# Designing a minibinder against a bacterial nucleotidyl transferase domain protein

The target is a polymerase nucleotidyl transferase domain-containing protein from bacteria.

Target sequence: MAQIDPSVIKKASTALRVVSRLASVDGAYLFGSQVEGMSDPWSDIDLAVFVEDFEKWNLRDWVRASVEVQKEAGDDVEVHFFPATALRERDPAGFAAWILTHGVDMRVVANCALSS

Starting binder sequence: SKSFIERLIKRLIRAIKSNPRFFEMFKRYLKDHGYDIDIDDDDDDNSIEIIKEIIEQLKKLLEEIAD

Here is the predicted structure of the unmutated complex.
């Protein structure tokens, strides 16, 4: 693996699977300390998930998805949600564009289908 | 558990600060629940009181959703 702990990939894959049960996911990227090689065993896992129709979500949708991820993948996984349009439309000032440039595509490091 | 809920609240606050979509979502939620908060300016005094209210409403919402 590209210097990413296999246990991190397993937890991120679990989180992605959880979100995929609740929504249509078009992309997922690892970023933060786990990608930069500055992690320790207690570092959070940062996963960006690009969701179709995210603009239709309300606060309850977000809270439910976050609760389910923490329950199944663990307290150390933080999922950051973005609209799927951010994969196709580049906003150079946006955090999503930074993640797409510097993050690691889950398809590259994990053999998981983004569709369920 | 308290640790589980506290981590979720921390993450939600971070998301609100870093994502305009979540910020608008949360403003709408507060308005729907009777909190007419004008957050157009980042006034430090108003920001602190707004954050405290956000935390209380999030605790209530999490209690409703968490089994």

All structures and effects on binding described here are computed predictions rather than measurements.

## 1. F22P

F22P, in binder helix 2, is predicted to be damaging. The phenylalanine rests against target F54 and W62, whereas the variant cannot be placed reliably. Proline probably both disturbs the helix and covers these rings poorly. The starting design remains the running best.

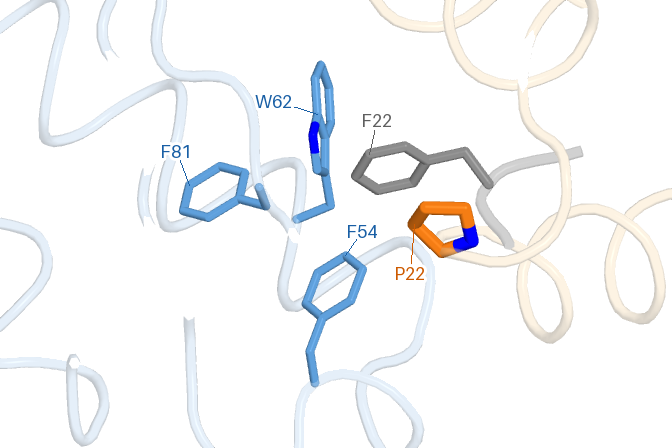
F22P overlaid on the earlier pose near target F54, W62 and F81, with the old side chain gray, the new one orange and target residues blue. In every panel, a dashed line is a polar contact in that particular model; the text goes by what most predictions agree on, which may be fewer bonds.

## 2. A15Q

A15Q, in binder helix 1, is computed to be favorable and is kept. Alanine makes no lasting contact, while glutamine hydrogen-bonds to the backbone of target V79 and lies against H80. The longer side chain likely helps by reaching this strand.

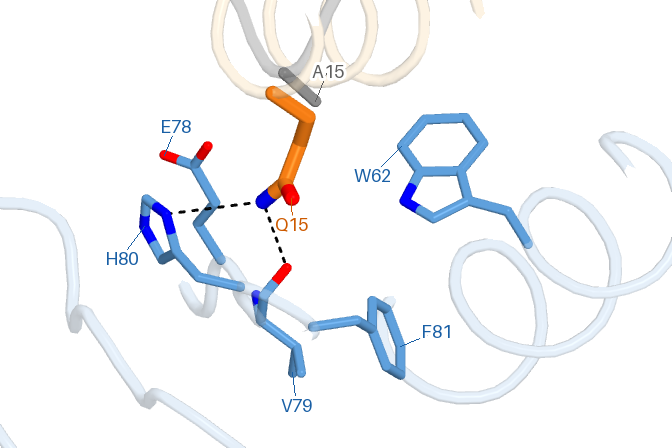
A15Q beside target W62, E78, V79 and H80.

## 3. F4S, L8M and N19F

Together, F4S, L8M and N19F are predicted to be severely damaging and are discarded. Binder F4 and L8 had covered the target helix at S66, V67, Q70 and K71, and the binder's loop residue N19 had hydrogen-bonded to the backbone of target F81. The variant has no dependable pose, and no single substitution can be blamed.

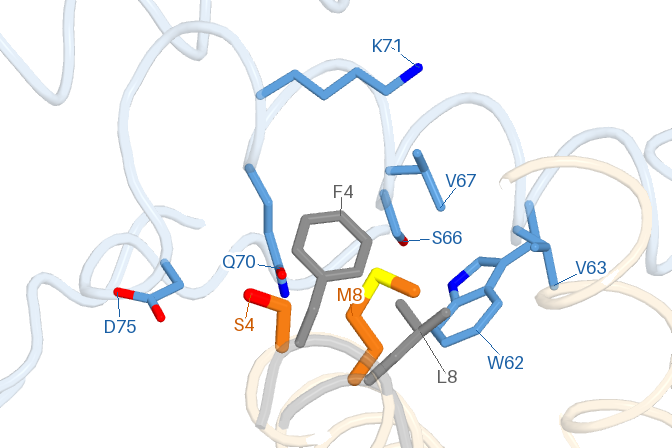
L8M and F4S near target S66, V67, Q70 and K71.

## 4. F4Y and R7K

F4Y with R7K, both in helix 1, is predicted to be tolerated, leaving the running best unchanged. Tyrosine still meets target Q70 and K71 but loses V67. Lysine stays against target D75 while its salt bridge shifts to D44, so a positive charge still faces this acidic patch.

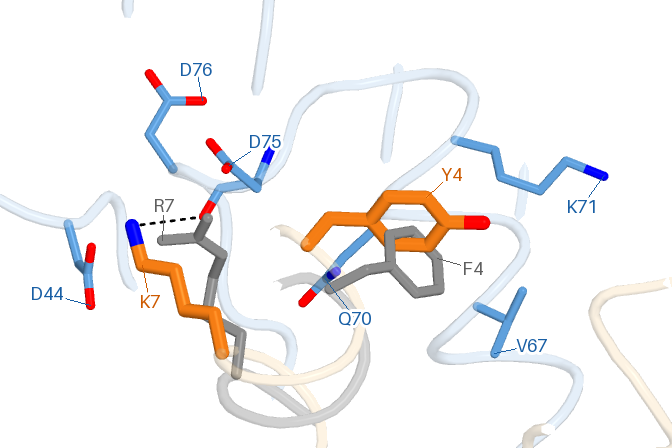
F4Y and R7K with target D44, Q70, K71 and D75.

## 5. E64I

E64I, in helix 3, is computed to be neutral and is not adopted. The glutamate's salt bridge to target R60 disappears, and isoleucine finds no steady partner. That bridge apparently contributes little.

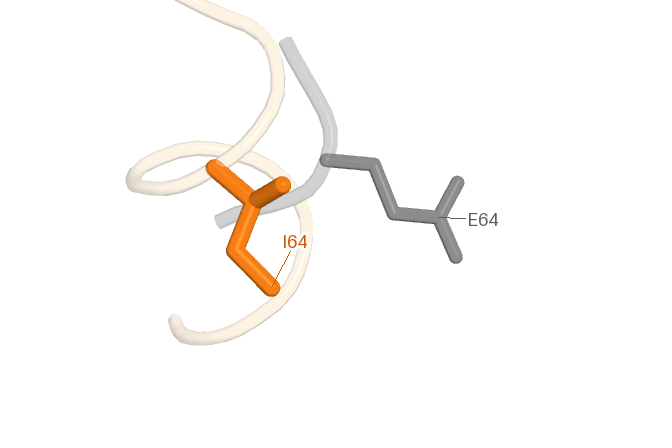
E64I, with the old binder superimposed on the new pose.

## 6. F22I

F22I is predicted to be strongly advantageous and enters the running best. Both side chains contact target F54 and W62. Elsewhere, binder L8, L12 and Q15 gain contacts with target V67, V63 and E78, respectively, while a few others lapse. The more compact hydrophobic residue may let helix 1 settle better.

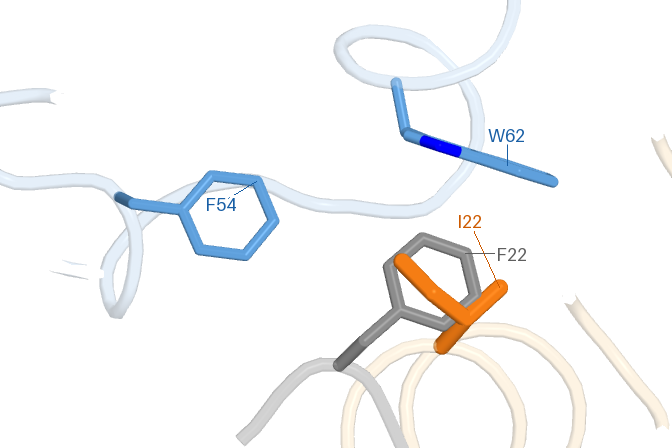
F22I against target F54 and W62.

## 7. R7K, R21M and F26M

The combination of R7K, R21M and F26M is computed to be favorable, and all three carry forward. Lysine keeps the salt bridge to target D75 and adds a hydrogen bond to its backbone. In binder helix 2, M21 reaches target F54, E55 and P83, where arginine met only F54, and binder M26 preserves the contact with target L59. Broader packing may help, but the credit cannot be divided.

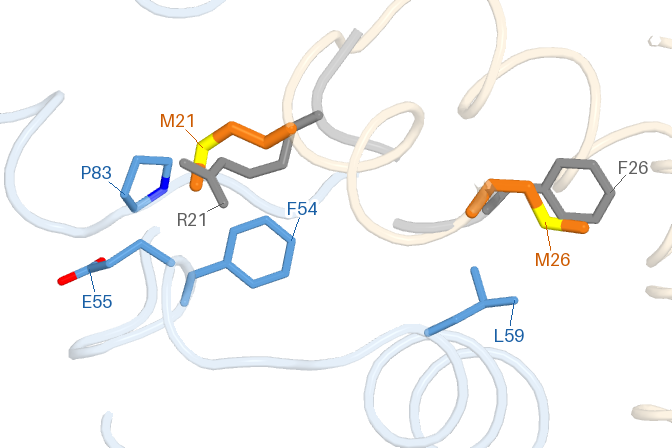
R21M and F26M with target F54, E55, L59 and P83.

## 8. R28Y

R28Y, in helix 2, is predicted to be tolerated but is not kept. Arginine only grazes target W57 and tyrosine makes no persistent contact, suggesting a peripheral position.

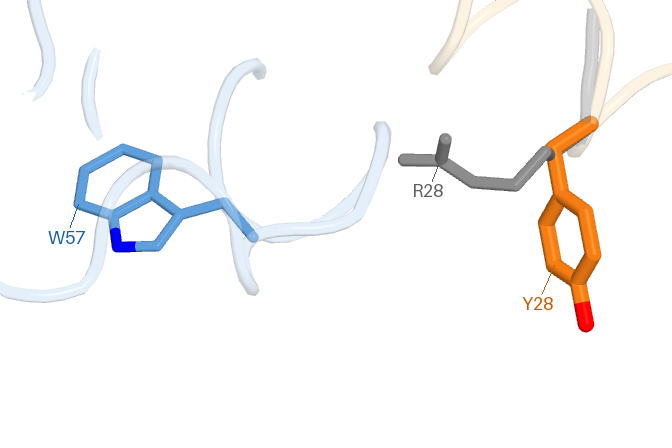
R28Y near target W57.

## 9. Y29M

Y29M, also in helix 2, is computed to be highly unfavorable, so tyrosine stays. Methionine retains the contact with target L59 and adds N58, but binder M21 loses target F54 and E55, and binder L12 loses target V63. Tyrosine may help set how the whole binder sits.

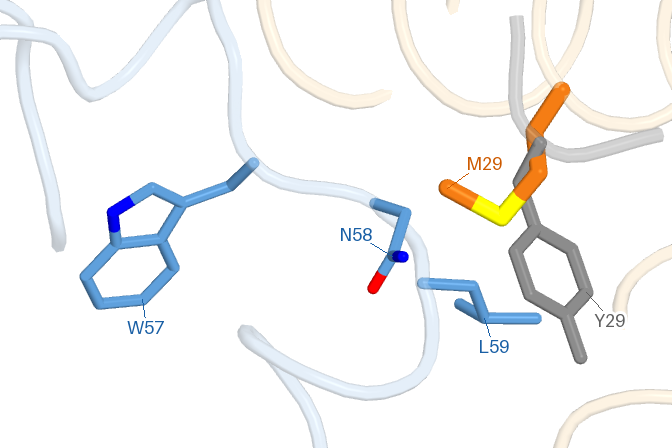
Y29M near target W57, N58 and L59, with the old binder superimposed on the new pose.

## 10. L8Q, L62K and E64I

This step combines L8Q, L62K and E64I, is predicted to be damaging, and is dropped. Glutamine hydrogen-bonds to target Q70 but gives up leucine's packing against S66 and V67. Binder positions 62 and 64 lose target V63 and R60, respectively. Since E64I alone was neutral, the likelier cause is placing polar residues opposite the target's valines.

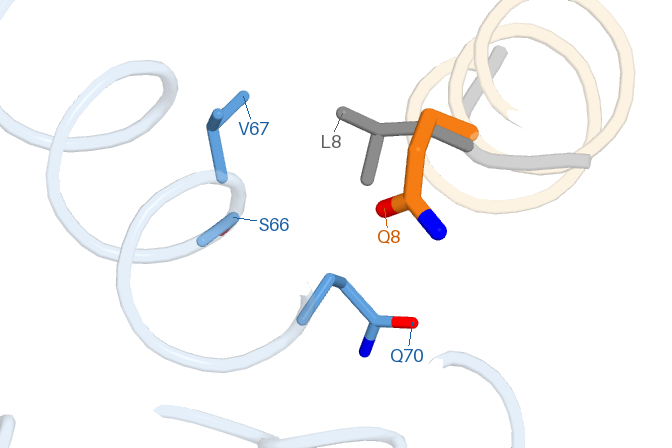
L8Q beside target S66, V67 and Q70.

## 11. R14K, M25Q and Y29F

R14K, M25Q and Y29F are jointly computed to be very unfavorable and are set aside. Binder position 14 loses its salt bridge to target E78. Binder M25 had spanned target F54, W57, N58 and L59, whereas glutamine reaches only F54, hydrogen-bonding to its backbone. Phenylalanine, like tyrosine, touches target L59. Reduced nonpolar coverage is plausible as a cause, though none is isolated.

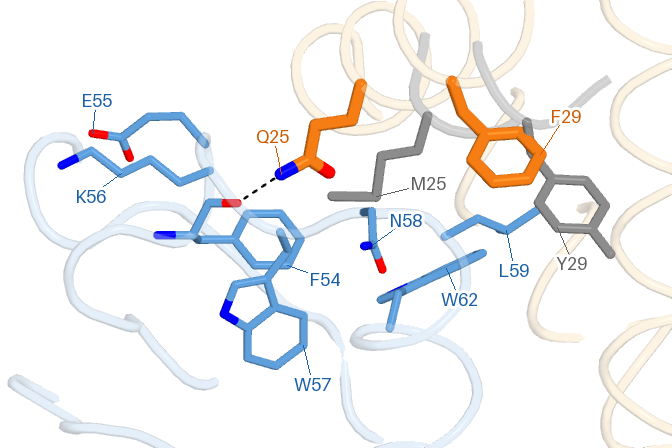
M25Q and Y29F with target F54, W57, N58 and L59.

## 12. L12I

L12I, in helix 1, is predicted to be damaging, and leucine is retained. Leucine contacts target W62 and V63, while its isomer reaches only W62. With size and hydrophobicity so similar, the position of the branch seems to matter.

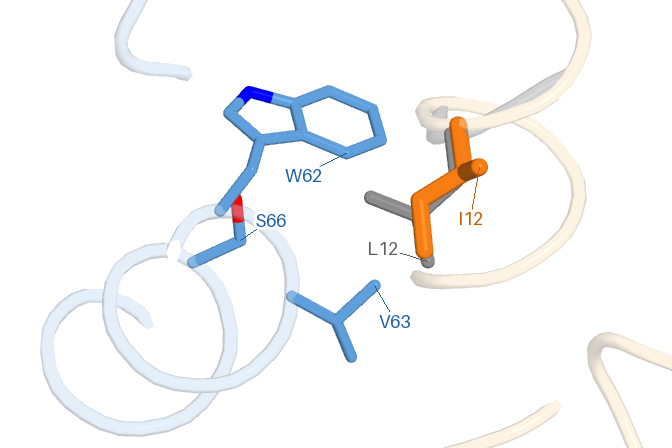
L12I near target W62, V63 and S66.

## 13. K7H and L61F

Pairing K7H with L61F is computed to be unfavorable, so neither is kept. Histidine, mostly uncharged at neutral pH, loses lysine's salt bridge and hydrogen bond to target D75. Phenylalanine keeps leucine's partners, target L59, R60 and V63, but binder I65 loses its own contact with that valine. Lost charge or added bulk could be responsible.

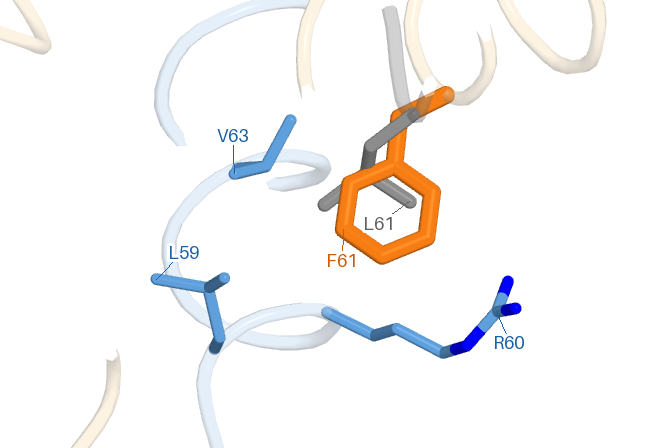
L61F against target L59, R60 and V63.

## 14. Y35L and L62I

Y35L with L62I is predicted to be advantageous, and both join the running best. Binder loop position 35 makes no regular target contact before or after. In helix 3, position 62 shifts from target V63 to V67. Isoleucine may fit this nonpolar surface better, although an indirect effect of the loop remains possible.

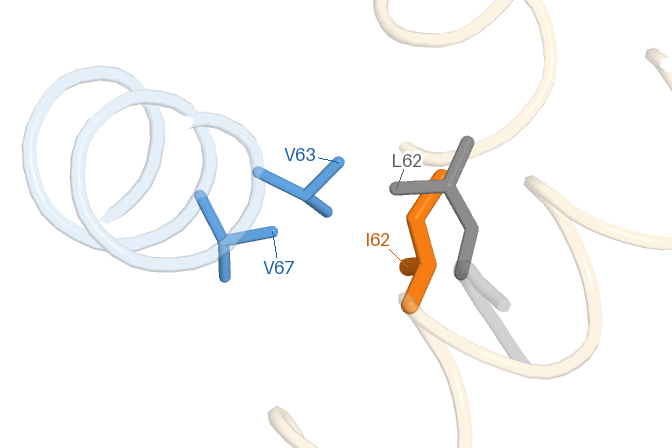
L62I beside target V63 and V67.

## 15. Q15I and I65V

Q15I and I65V together are predicted to be tolerated, and the running best stands. Isoleucine gives up glutamine's hydrogen bonds to target E78 and V79 but packs against W62 and E78. In helix 3, valine trades target V63 for R60. The glutamine's hydrogen bonds thus appear replaceable, perhaps helped by a new salt bridge from binder R11 to target E78.

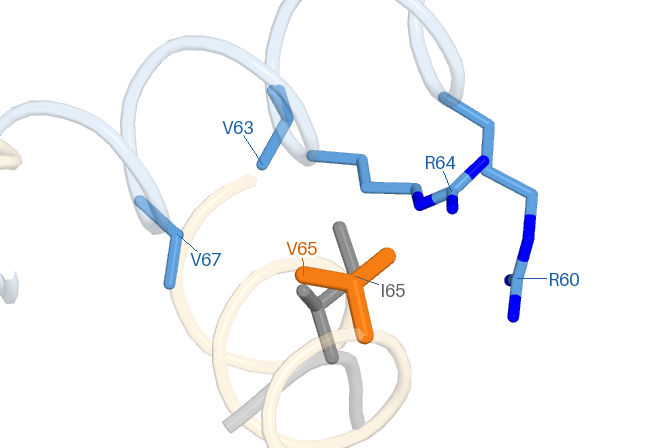
I65V with target R60, V63, R64 and V67.

## 16. Q15V, I22G and E64W

The set Q15V, I22G and E64W is predicted to be severely damaging and is rejected. Valine replaces glutamine's hydrogen bonds with packing against target E78 and H80. Glycine scarcely reaches target W62, which isoleucine had covered, and tryptophan exchanges the salt bridge to target R60 for a glancing contact with R64. Glycine is a reasonable suspect because it also destabilizes helices, but it is not tested alone.

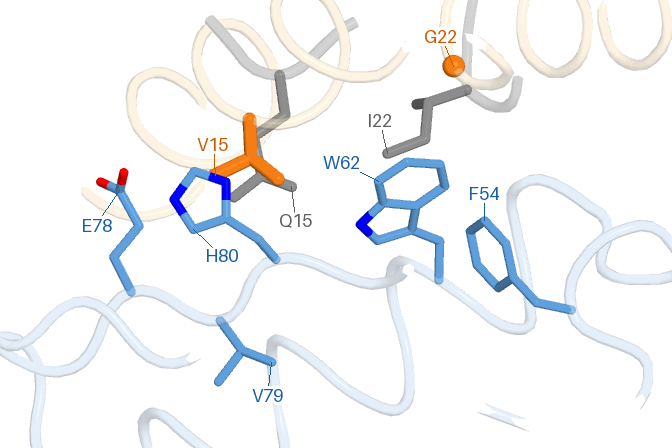
Q15V and I22G near target F54, W62, E78 and H80.

## 17. D32K

D32K is computed to be neutral and is not carried forward. Neither side chain at this helix 2 position engages the target steadily, which probably explains why reversing the charge matters little.

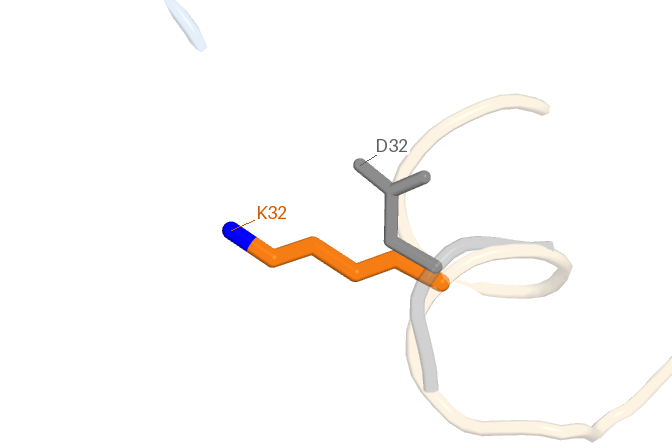
D32K on the binder.

## 18. D67N

At the binder's C-terminus, D67N is predicted to be tolerated, with no change to the running best. Neither aspartate nor asparagine holds a contact with the target.

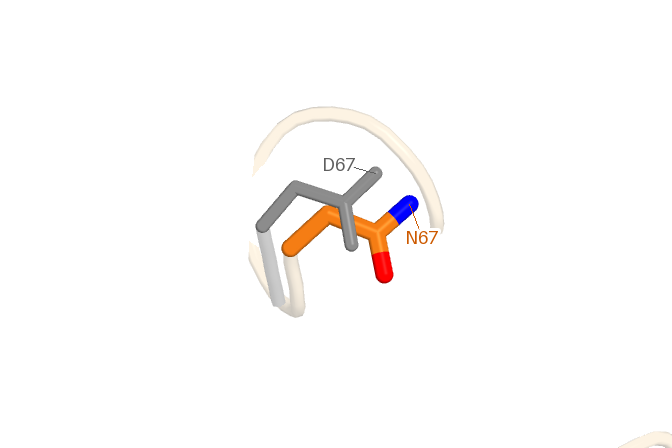
D67N on the binder.

## The resulting design

The overall best is the design from step 14, predicted to bind far better than the start. It carries R7K, A15Q, R21M, F22I, F26M, Y35L and L62I.

Final binder sequence: SKSFIEKLIKRLIRQIKSNPMIFEMMKRYLKDHGLDIDIDDDDDDNSIEIIKEIIEQLKKLIEEIAD

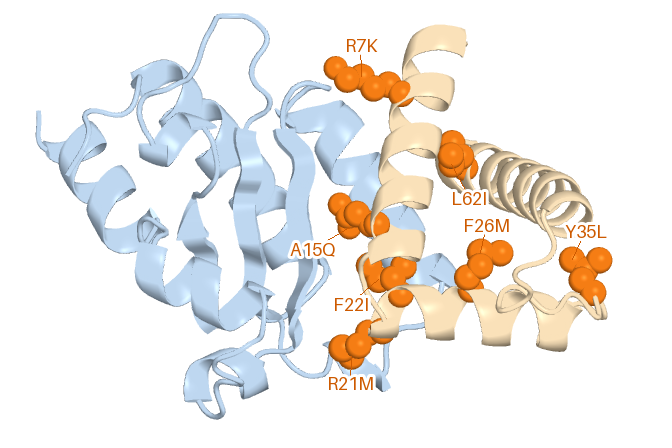
The final complex, with the target pale blue, the binder pale orange and side chains that differ from the start as orange spheres.

## What this target wants from a binder

The predictions favor broad, closely fitted nonpolar coverage of the target from F54 to K71. Binder I16, M21, I22, M25, M26 and Y29 cover the region around target F54, L59 and W62. Binder F4, L8, L12, L61, I62 and I65 line the target helix around V63 and V67. Single substitutions give the clearest preferences: isoleucine over phenylalanine at binder position 22, leucine over isoleucine at 12, and tyrosine over methionine at 29.

Beside this surface, the favored design sets positive K7, R11 and R14 against the target's acidic D75, D44 and E78. Binder position 15 benefits from a side chain that reaches the target strand, such as glutamine, while positions 28, 32, 64 and 67 accept the substitutions tried singly.

The predictions argue against proline at binder position 22. Less certainly, because the evidence comes from combined substitutions, they also disfavor glycine there, polar replacements at 4, 8, 25 and 62, and loss of the positive charge at 7.